The starting design is an 80-residue helical minibinder that lays its first two helices against a general stress protein from Burkholderiales. All structures and binding outcomes here are computed, and none is measured.

Target sequence: MTASNDHQKLFDLIKETRFGMFVHRHHDGLLHSHPLTTQNKSIDEGATLYFFVPKDGEIVRNVAADNAVNVSYANPDKDSYVSIAGRASLLEDQAKKEELFTPMAKAWFPAGVTDPNLGLLTVHIDNAEFWDVDDSKMVQIFKMMKAAVTGDTPKDMGEHKKLNIG

Starting binder sequence: SEEERRRRLLERMRIAYENAKKLREEAKRRGDYDEAEEYAYDFWIMASSLADDDPAKREIAEAGYRDLREFLREKEEARR

Modelled complex:
């Protein structure tokens, strides 16, 4: 399956920013936000974001109780912003862990890809919105929802799109 | 138990701090200051995400932050 230009653009913006603010419902009843390193190396045709976390940490427990999450990426230097609404879960997929593993991950998980506490936290993207402005923040609006229906990217307003992935 | 899980996470954070420090120092010795910076940021980000109201975990995250700040000063001085 070939990813669309919008799908590719979404992942380009995410990769450029690297760190996403992961928002989830904490067991205290409030939304908590944590910066996490996005492990994706390229476009993911399954519309999934990947993060490494310790399995015995609170994020995994809280996500098990309530899997609705948001991941936000902000890059003011590039005037780009991304909002991801999705569902998080812990994935047991050794091949995917091997694909995404890095030297920095080994610092946190010294037994490597087979470390029993290495958690692969996934966020399945239900909806994505992004704002990518060529020259000014003042032109960032929901124009891309209408442009996606017509098939053209608005040149005058920069790029702002809402993606339905699921 | 909850206390056993806390101890294991805290120990992991301490080990990760030392490992990240090694990676940063090795990159510096190779002259790769961009790679060294990446290790300092990545450690601090993860440690900050794992720190909660536990003072010991917060101390480790704060050590990462101080090391990052010190490294950034070193990197700027190396550019002169």
């Amino acid at each position: 399956m070939t990813a669309s230009n919008d799908h590719q653009k979404l992942f380009d913006l995410i990769k450029e920013t690297r760190f996403g603010m992961f928002v989830h419902r904490h067991h205290d009843g409030l939304l908590h936000s944590h910066p996490l390193t996005t492990q994706n190396k390229s476009i993911d045709e399954g519309a999934t974001l990947y993060f490494f976390v310790p399995k015995d940490g609170e994020i995994v427990r809280n996500v098990a109780a309530d899997n609705a999450v948001n991941v936000s990426y902000a890059n003011p230097d590039k005037d780009s912003y991304v909002s991801i609404a999705g569902r998080a879960s812990l994935l047991e997929d050794q091949a995917k862990k091997e694909e995404l593993f890095t030297p920095m991950a080994k610092a946190w998980f010294p037994a490597g890809v087979t470390d029993p506490n290495l958690g692969l936290l996934t966020v399945h993207i239900d909806n994505a919105e992004f704002w990518d402005v060529d020259d000014s923040k003042m032109v960032q609006i929901f124009k891309m929802m209408k442009a996606a229906v017509t098939g053209d990217t608005p040149k005058d307003m920069g790029e702002h799109k809402k993606l339905n992935i699921g | 138990s909850e206390e056993e899980r806390r101890r294991r996470l805290l120990e992991r954070m301490r080990i990760a701090y030392e490992n990240a420090k090694k990676l940063r120092e090795e990159a510096k010795r190779r002259g790769d200051y961009d790679e060294a910076e990446e290790y300092a940021y990545d450690f601090w980000i993860m440690a900050s995400s794992l720190a909660d109201d536990d003072p010991a975990k917060r101390e480790i995250a704060e050590a990462g932050y101080r090391d990052l700040r010190e490294f950034l000063r070193e990197k700027e001085e190396a550019r002169r």

Binder M13, A16, F43, M46, A47 and L50 surround target W108. Nearby, binder R12 forms a salt bridge with target D56, while binder E38 and D42 pair with target R18. Each variant mutates the template, the best binder so far, and is compared with it.

Does R12S+F43A weaken the interaction with the target?

Prediction: Yes, severely. The variant cannot be placed reliably on the target. Shortening these side chains presumably sacrifices both the salt bridge to target D56 and the packing against target W108.

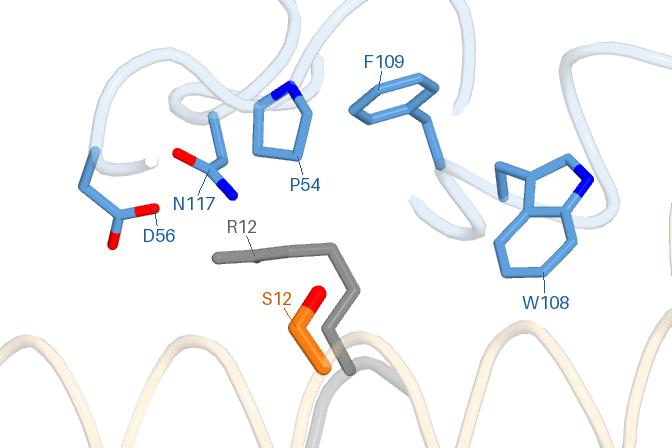
R12S near target P54, D56 and N117, with the old side chain gray, the new one orange and target residues blue. Dashes in these pictures mark polar contacts in a single prediction; the text goes by what most predictions agree on, which may be fewer bonds.

Does Y17F+A47L retain, exceed or fall short of the template's binding?

Prediction: It falls short. Binder position 17 makes no lasting contact either way. L47 still meets target W108, but may crowd a spot that suits alanine. Binder E2 also loses its salt bridge to target R61.

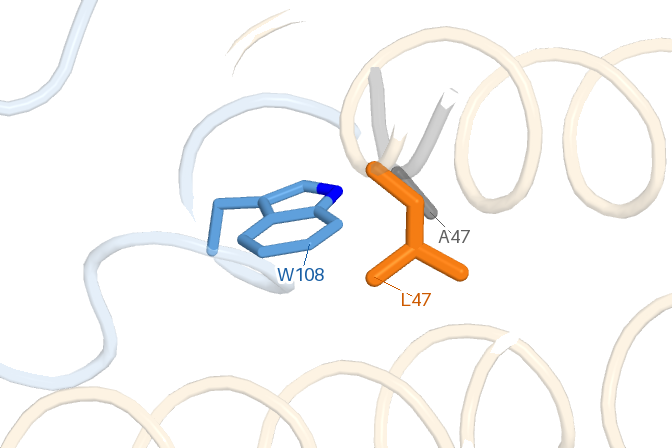
A47L beside target W108.

Is N19L+D52Y affinity-enhancing, affinity-reducing or affinity-neutral?

Prediction: Roughly neutral. Leucine gives up a hydrogen bond to the backbone of target A107, while tyrosine removes a like-charge pairing with target E58 and reaches target H26, D28 and H32. Gains and losses may cancel, and the template stays.

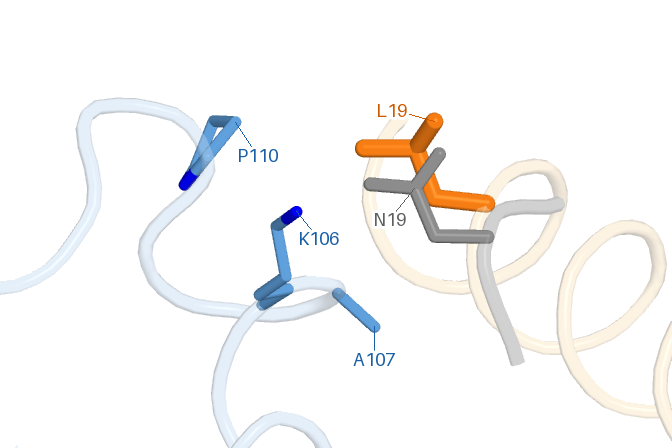
N19L near target K106, A107 and P110.

Would Y41F+L50K+D52A make the binder better?

Prediction: Probably not; it looks worse. Binder F41 settles against target F19, and A52 removes the charge near target E58. However, binder positions 9 and 50 both lose target P54, suggesting that lysine suits this nonpolar patch poorly.

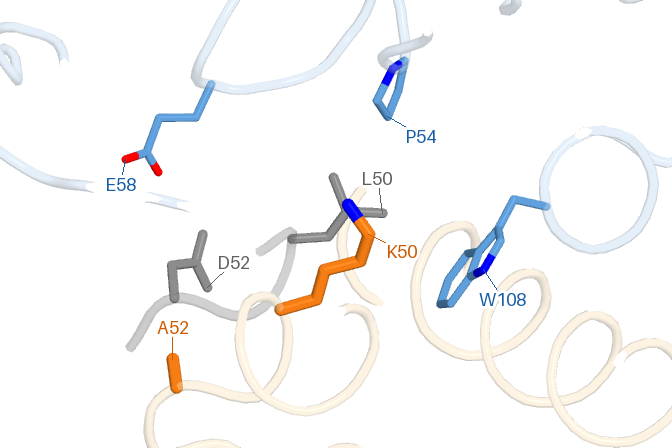
L50K+D52A near target P54, E58 and W108.

Suppose D42E+E59A were present. Would this be a poorer binder?

Prediction: No, a better one, and it becomes the template. The longer E42 trades the salt bridge with target R18 for packing on target F19, and binder Y39, Y41 and F43 gain contacts. Binder position 59 stays off the target, so D42E is the likelier cause, though it is not tested alone.

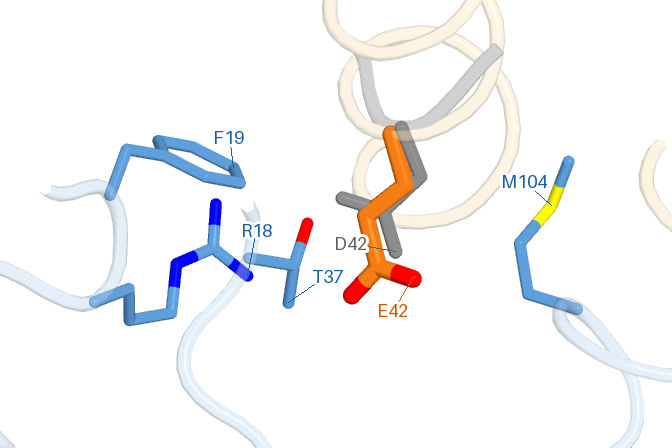
D42E among target R18, F19, T37 and M104.

Does Y39E+A47G weaken the interaction?

Prediction: Yes, it does. Without its ring, binder position 39 keeps target M104 but loses target P103, and glycine only grazes target W108. Both mutations remove nonpolar surface, a plausible reason for the decline.

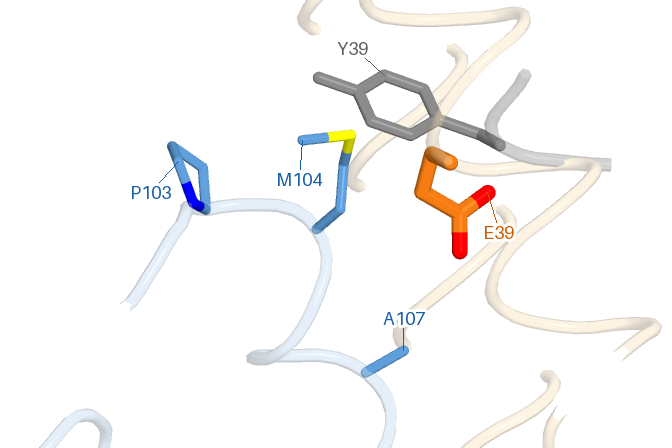
Y39E near target P103, M104 and A107.

Does E42I+L50K match, beat or trail the template's binding?

Prediction: It trails by a wide margin. Isoleucine still touches target F19 and M104, but lysine again loses target P54. Binder A20, L23 and F43 also slip off target M104, suggesting a broader disturbance.

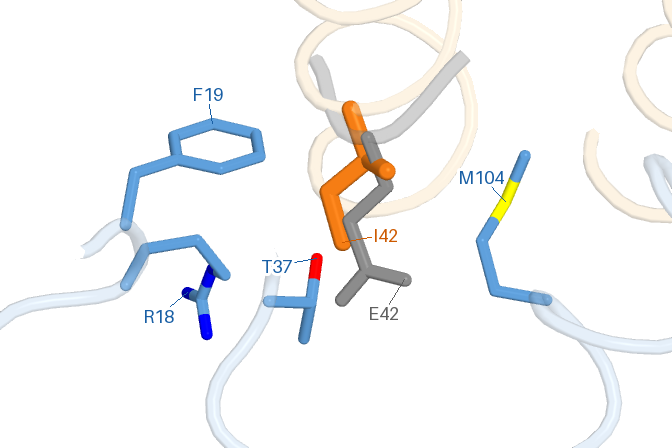
E42I among target R18, F19, T37 and M104.

Does R5K+E42Y raise affinity, lower it or leave it alone?

Prediction: It lowers affinity. Binder position 5 no longer sits close to the like-charged target R61, and tyrosine exchanges target F19 for target T37, A105 and W108. The large ring may shift the helices, since binder A20 and L23 leave target M104.

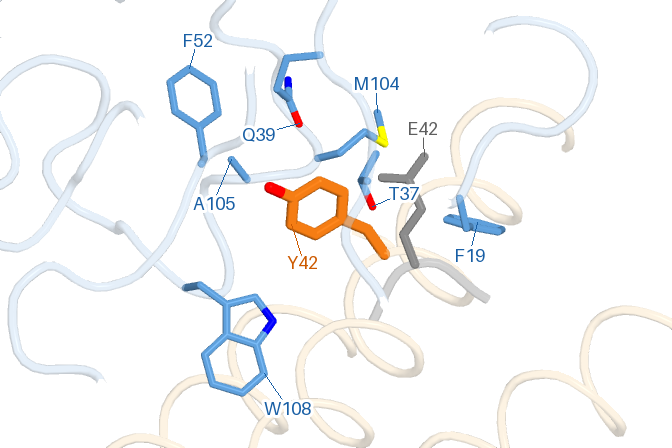
E42Y among target F19, T37, M104, A105 and W108.

Would A16D+A20V improve the binder?

Prediction: Probably not; it looks far worse. No dependable bound arrangement emerges. The alanines lie against target W108 and M104, where a buried charge and a branched side chain are probably hard to accommodate.

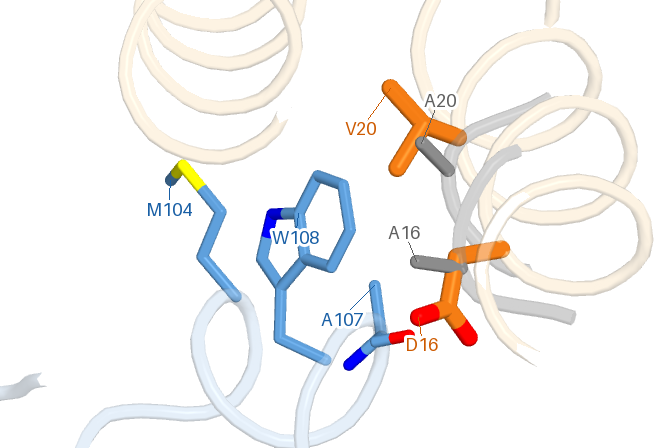
A16D+A20V facing target M104, A107 and W108.

With Y41F+M46L in place, would the design be a poorer binder?

Prediction: Yes, a poorer one. The new residues keep target F19 and W108, respectively, so the contacts do not explain the drop. Perhaps flexible methionine fits the tryptophan better than branched leucine does.

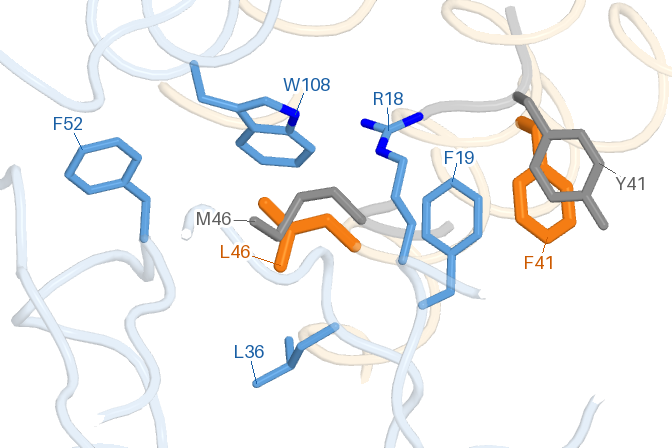
Y41F+M46L near target R18, F19, L36 and W108.

Does R5M+E42K loosen the interaction?

Prediction: Yes, it weakens. Methionine removes a positive charge near target R61, and lysine keeps target F19 and M104. Yet binder A20 and L23 lose target M104, as in the I42 and Y42 variants, hinting that glutamate helps seat the helices.

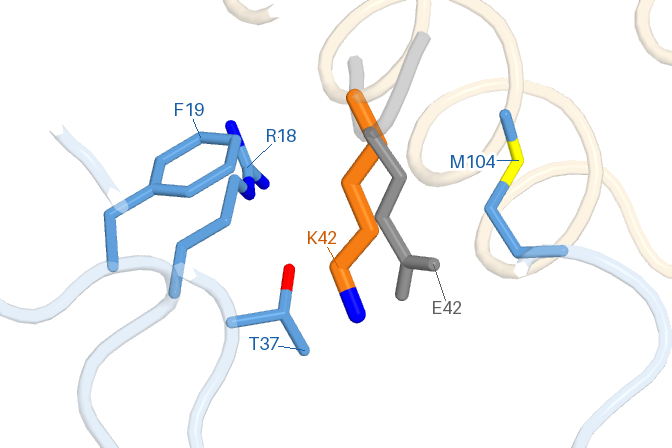
E42K among target R18, F19, T37 and M104.

Does E38Q+Y41Q retain, exceed or fall short of the template's binding?

Prediction: It exceeds it, and both mutations carry forward. Binder Q38 rests on target R18 without the former salt bridge, and Q41 takes over the tyrosine's contact with target F19. These contacts leave the gain unexplained.

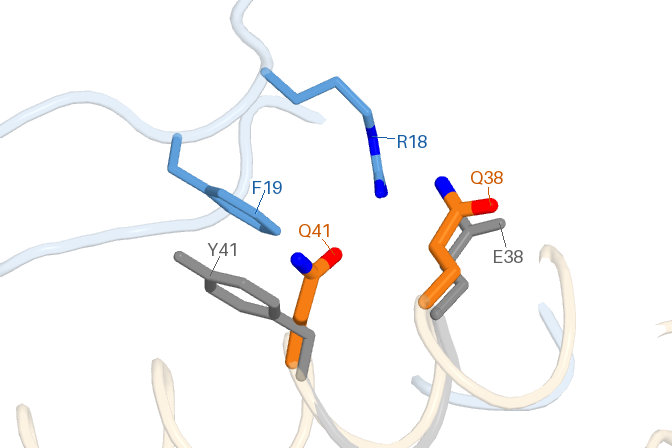
E38Q+Y41Q beside target R18 and F19.

Is R5A+R8K+Q38H affinity-enhancing, affinity-reducing or affinity-neutral?

Prediction: Affinity-reducing. Histidine keeps target R18, but binder A5 and K8 make no lasting contact. Binder R12 also loses a salt bridge to target D115, so weaker charge pairing may contribute.

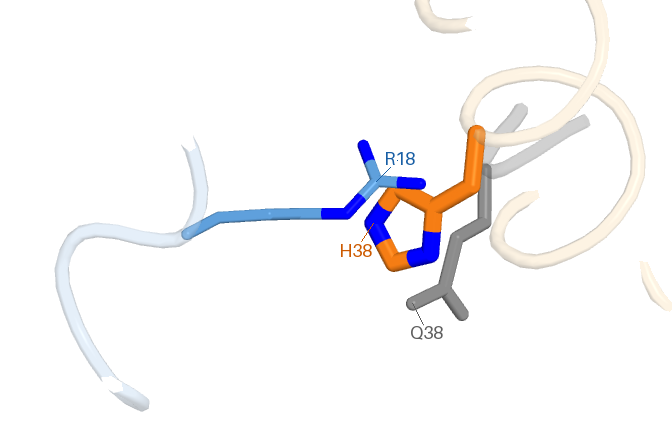
Q38H beside target R18.

Would E35L+I45V make the binder better?

Prediction: Probably, yes, making this the new template. Binder position 35 remains off the interface, and valine touches target F19, P35 and L36 just as isoleucine does. A smaller branched side chain evidently suffices, though the contacts give no reason for the improvement.

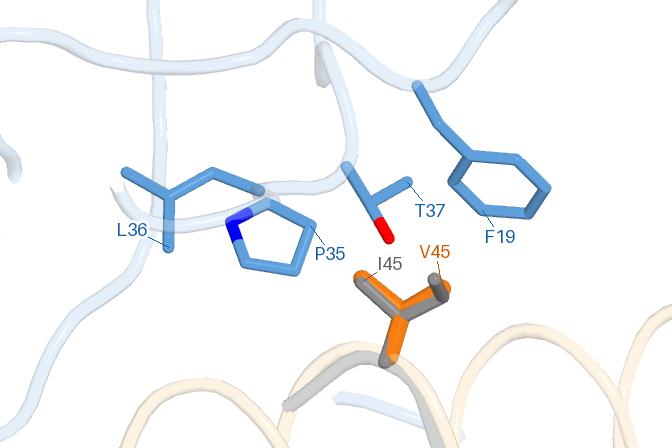
I45V near target F19, P35, L36 and T37.

Suppose L9F+L50F+R69Q were present. Would binding suffer?

Prediction: No, it improves, and the template adopts all three. Binder F9 reaches target P54, D56 and G57, where leucine has no lasting contact. Binder F50 keeps target P54 and W108 and adds V53, while binder E42 gains a hydrogen bond to target T37. Binder position 69 stays off the interface, so the rings probably help by filling spare room.

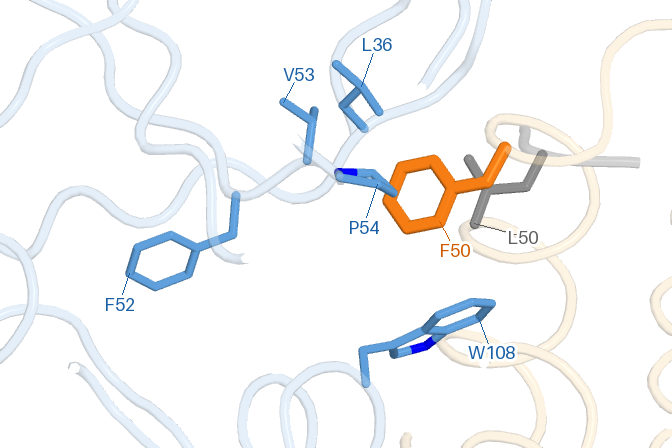
L50F among target L36, F52, V53, P54 and W108.

Does R12N+L23M+Q38E weaken the interaction?

Prediction: Yes, greatly. Methionine keeps target P103 and M104, and glutamate leans on target R18. The short, neutral asparagine, however, loses the salt bridge to target D56 and scarcely reaches target N117, making it the main suspect.

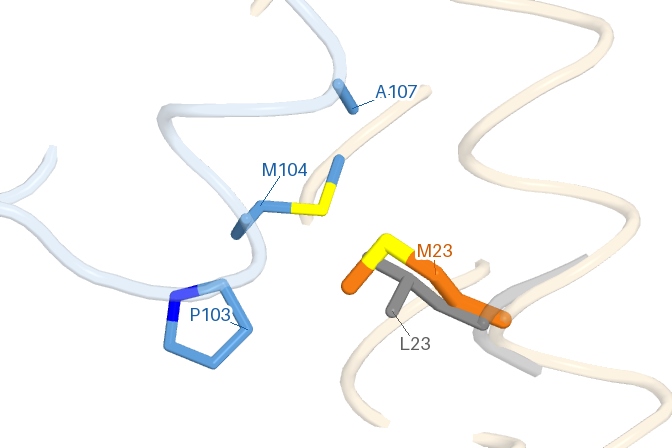
L23M near target P103, M104 and A107.

Does F9L+Y39F+S49R match, beat or trail the template's binding?

Prediction: It trails far behind. Binder F39 preserves the tyrosine's packing, but L9 lets go of target P54, D56 and G57. Arginine loses serine's hydrogen bond to the backbone of target P35. Its bulk may also displace the binder, since hydrogen bonds to target T37 and A107 vanish.

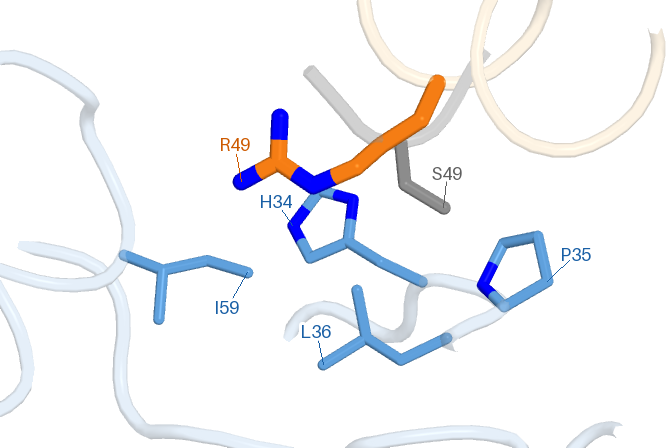
S49R near target H34, P35, L36 and I59.

Does L23S+Q38N+M46I enhance affinity, reduce it or leave it unchanged?

Prediction: It reduces affinity sharply. Asparagine gains a hydrogen bond to target R18 and isoleucine keeps target W108, but the small, polar serine abandons target P103 and M104. Binder A20 leaves that patch too, so lost hydrophobic cover is a likely cost.

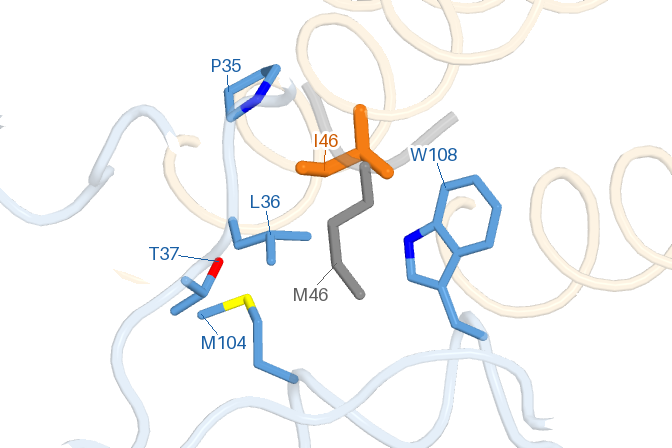
M46I among target P35, L36, T37, M104 and W108.

The best design overall is L9F+E35L+E38Q+Y41Q+D42E+I45V+L50F+E59A+R69Q. Its interface is confidently modelled, and it is predicted to bind far better than the starting design.

Final binder sequence: SEEERRRRFLERMRIAYENAKKLREEAKRRGDYDLAEQYAQEFWVMASSFADDDPAKRAIAEAGYRDLQEFLREKEEARR

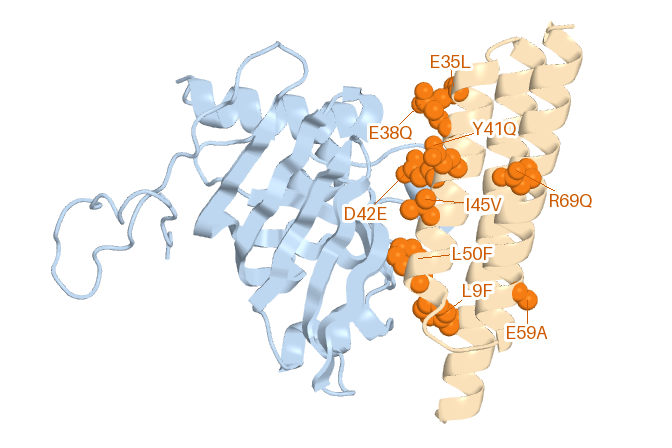
The final complex, with the target pale blue, the binder pale orange and side chains that differ from the start as orange spheres.

Because the mutations come in groups, preferences at single positions are inferences. The predictions favor a close hydrophobic fit around target W108, built from binder M13, F43 and M46, with small alanines at 16 and 47. They favor phenylalanines at binder positions 9 and 50 over target P54, and binder A20, L23 and Y39 covering the patch at target P103 and M104. Near target R18 and F19, they prefer neutral glutamines at binder positions 38 and 41 and a compact valine at 45.

The favored polar anchors are binder R12 to target D56, binder E42 to target T37, and binder N19 and S49 to the target backbone. The predictions argue against charges at binder positions 16 and 50, extra bulk at 20, 47 and 49, and shorter polar replacements at 12, 23 and 39.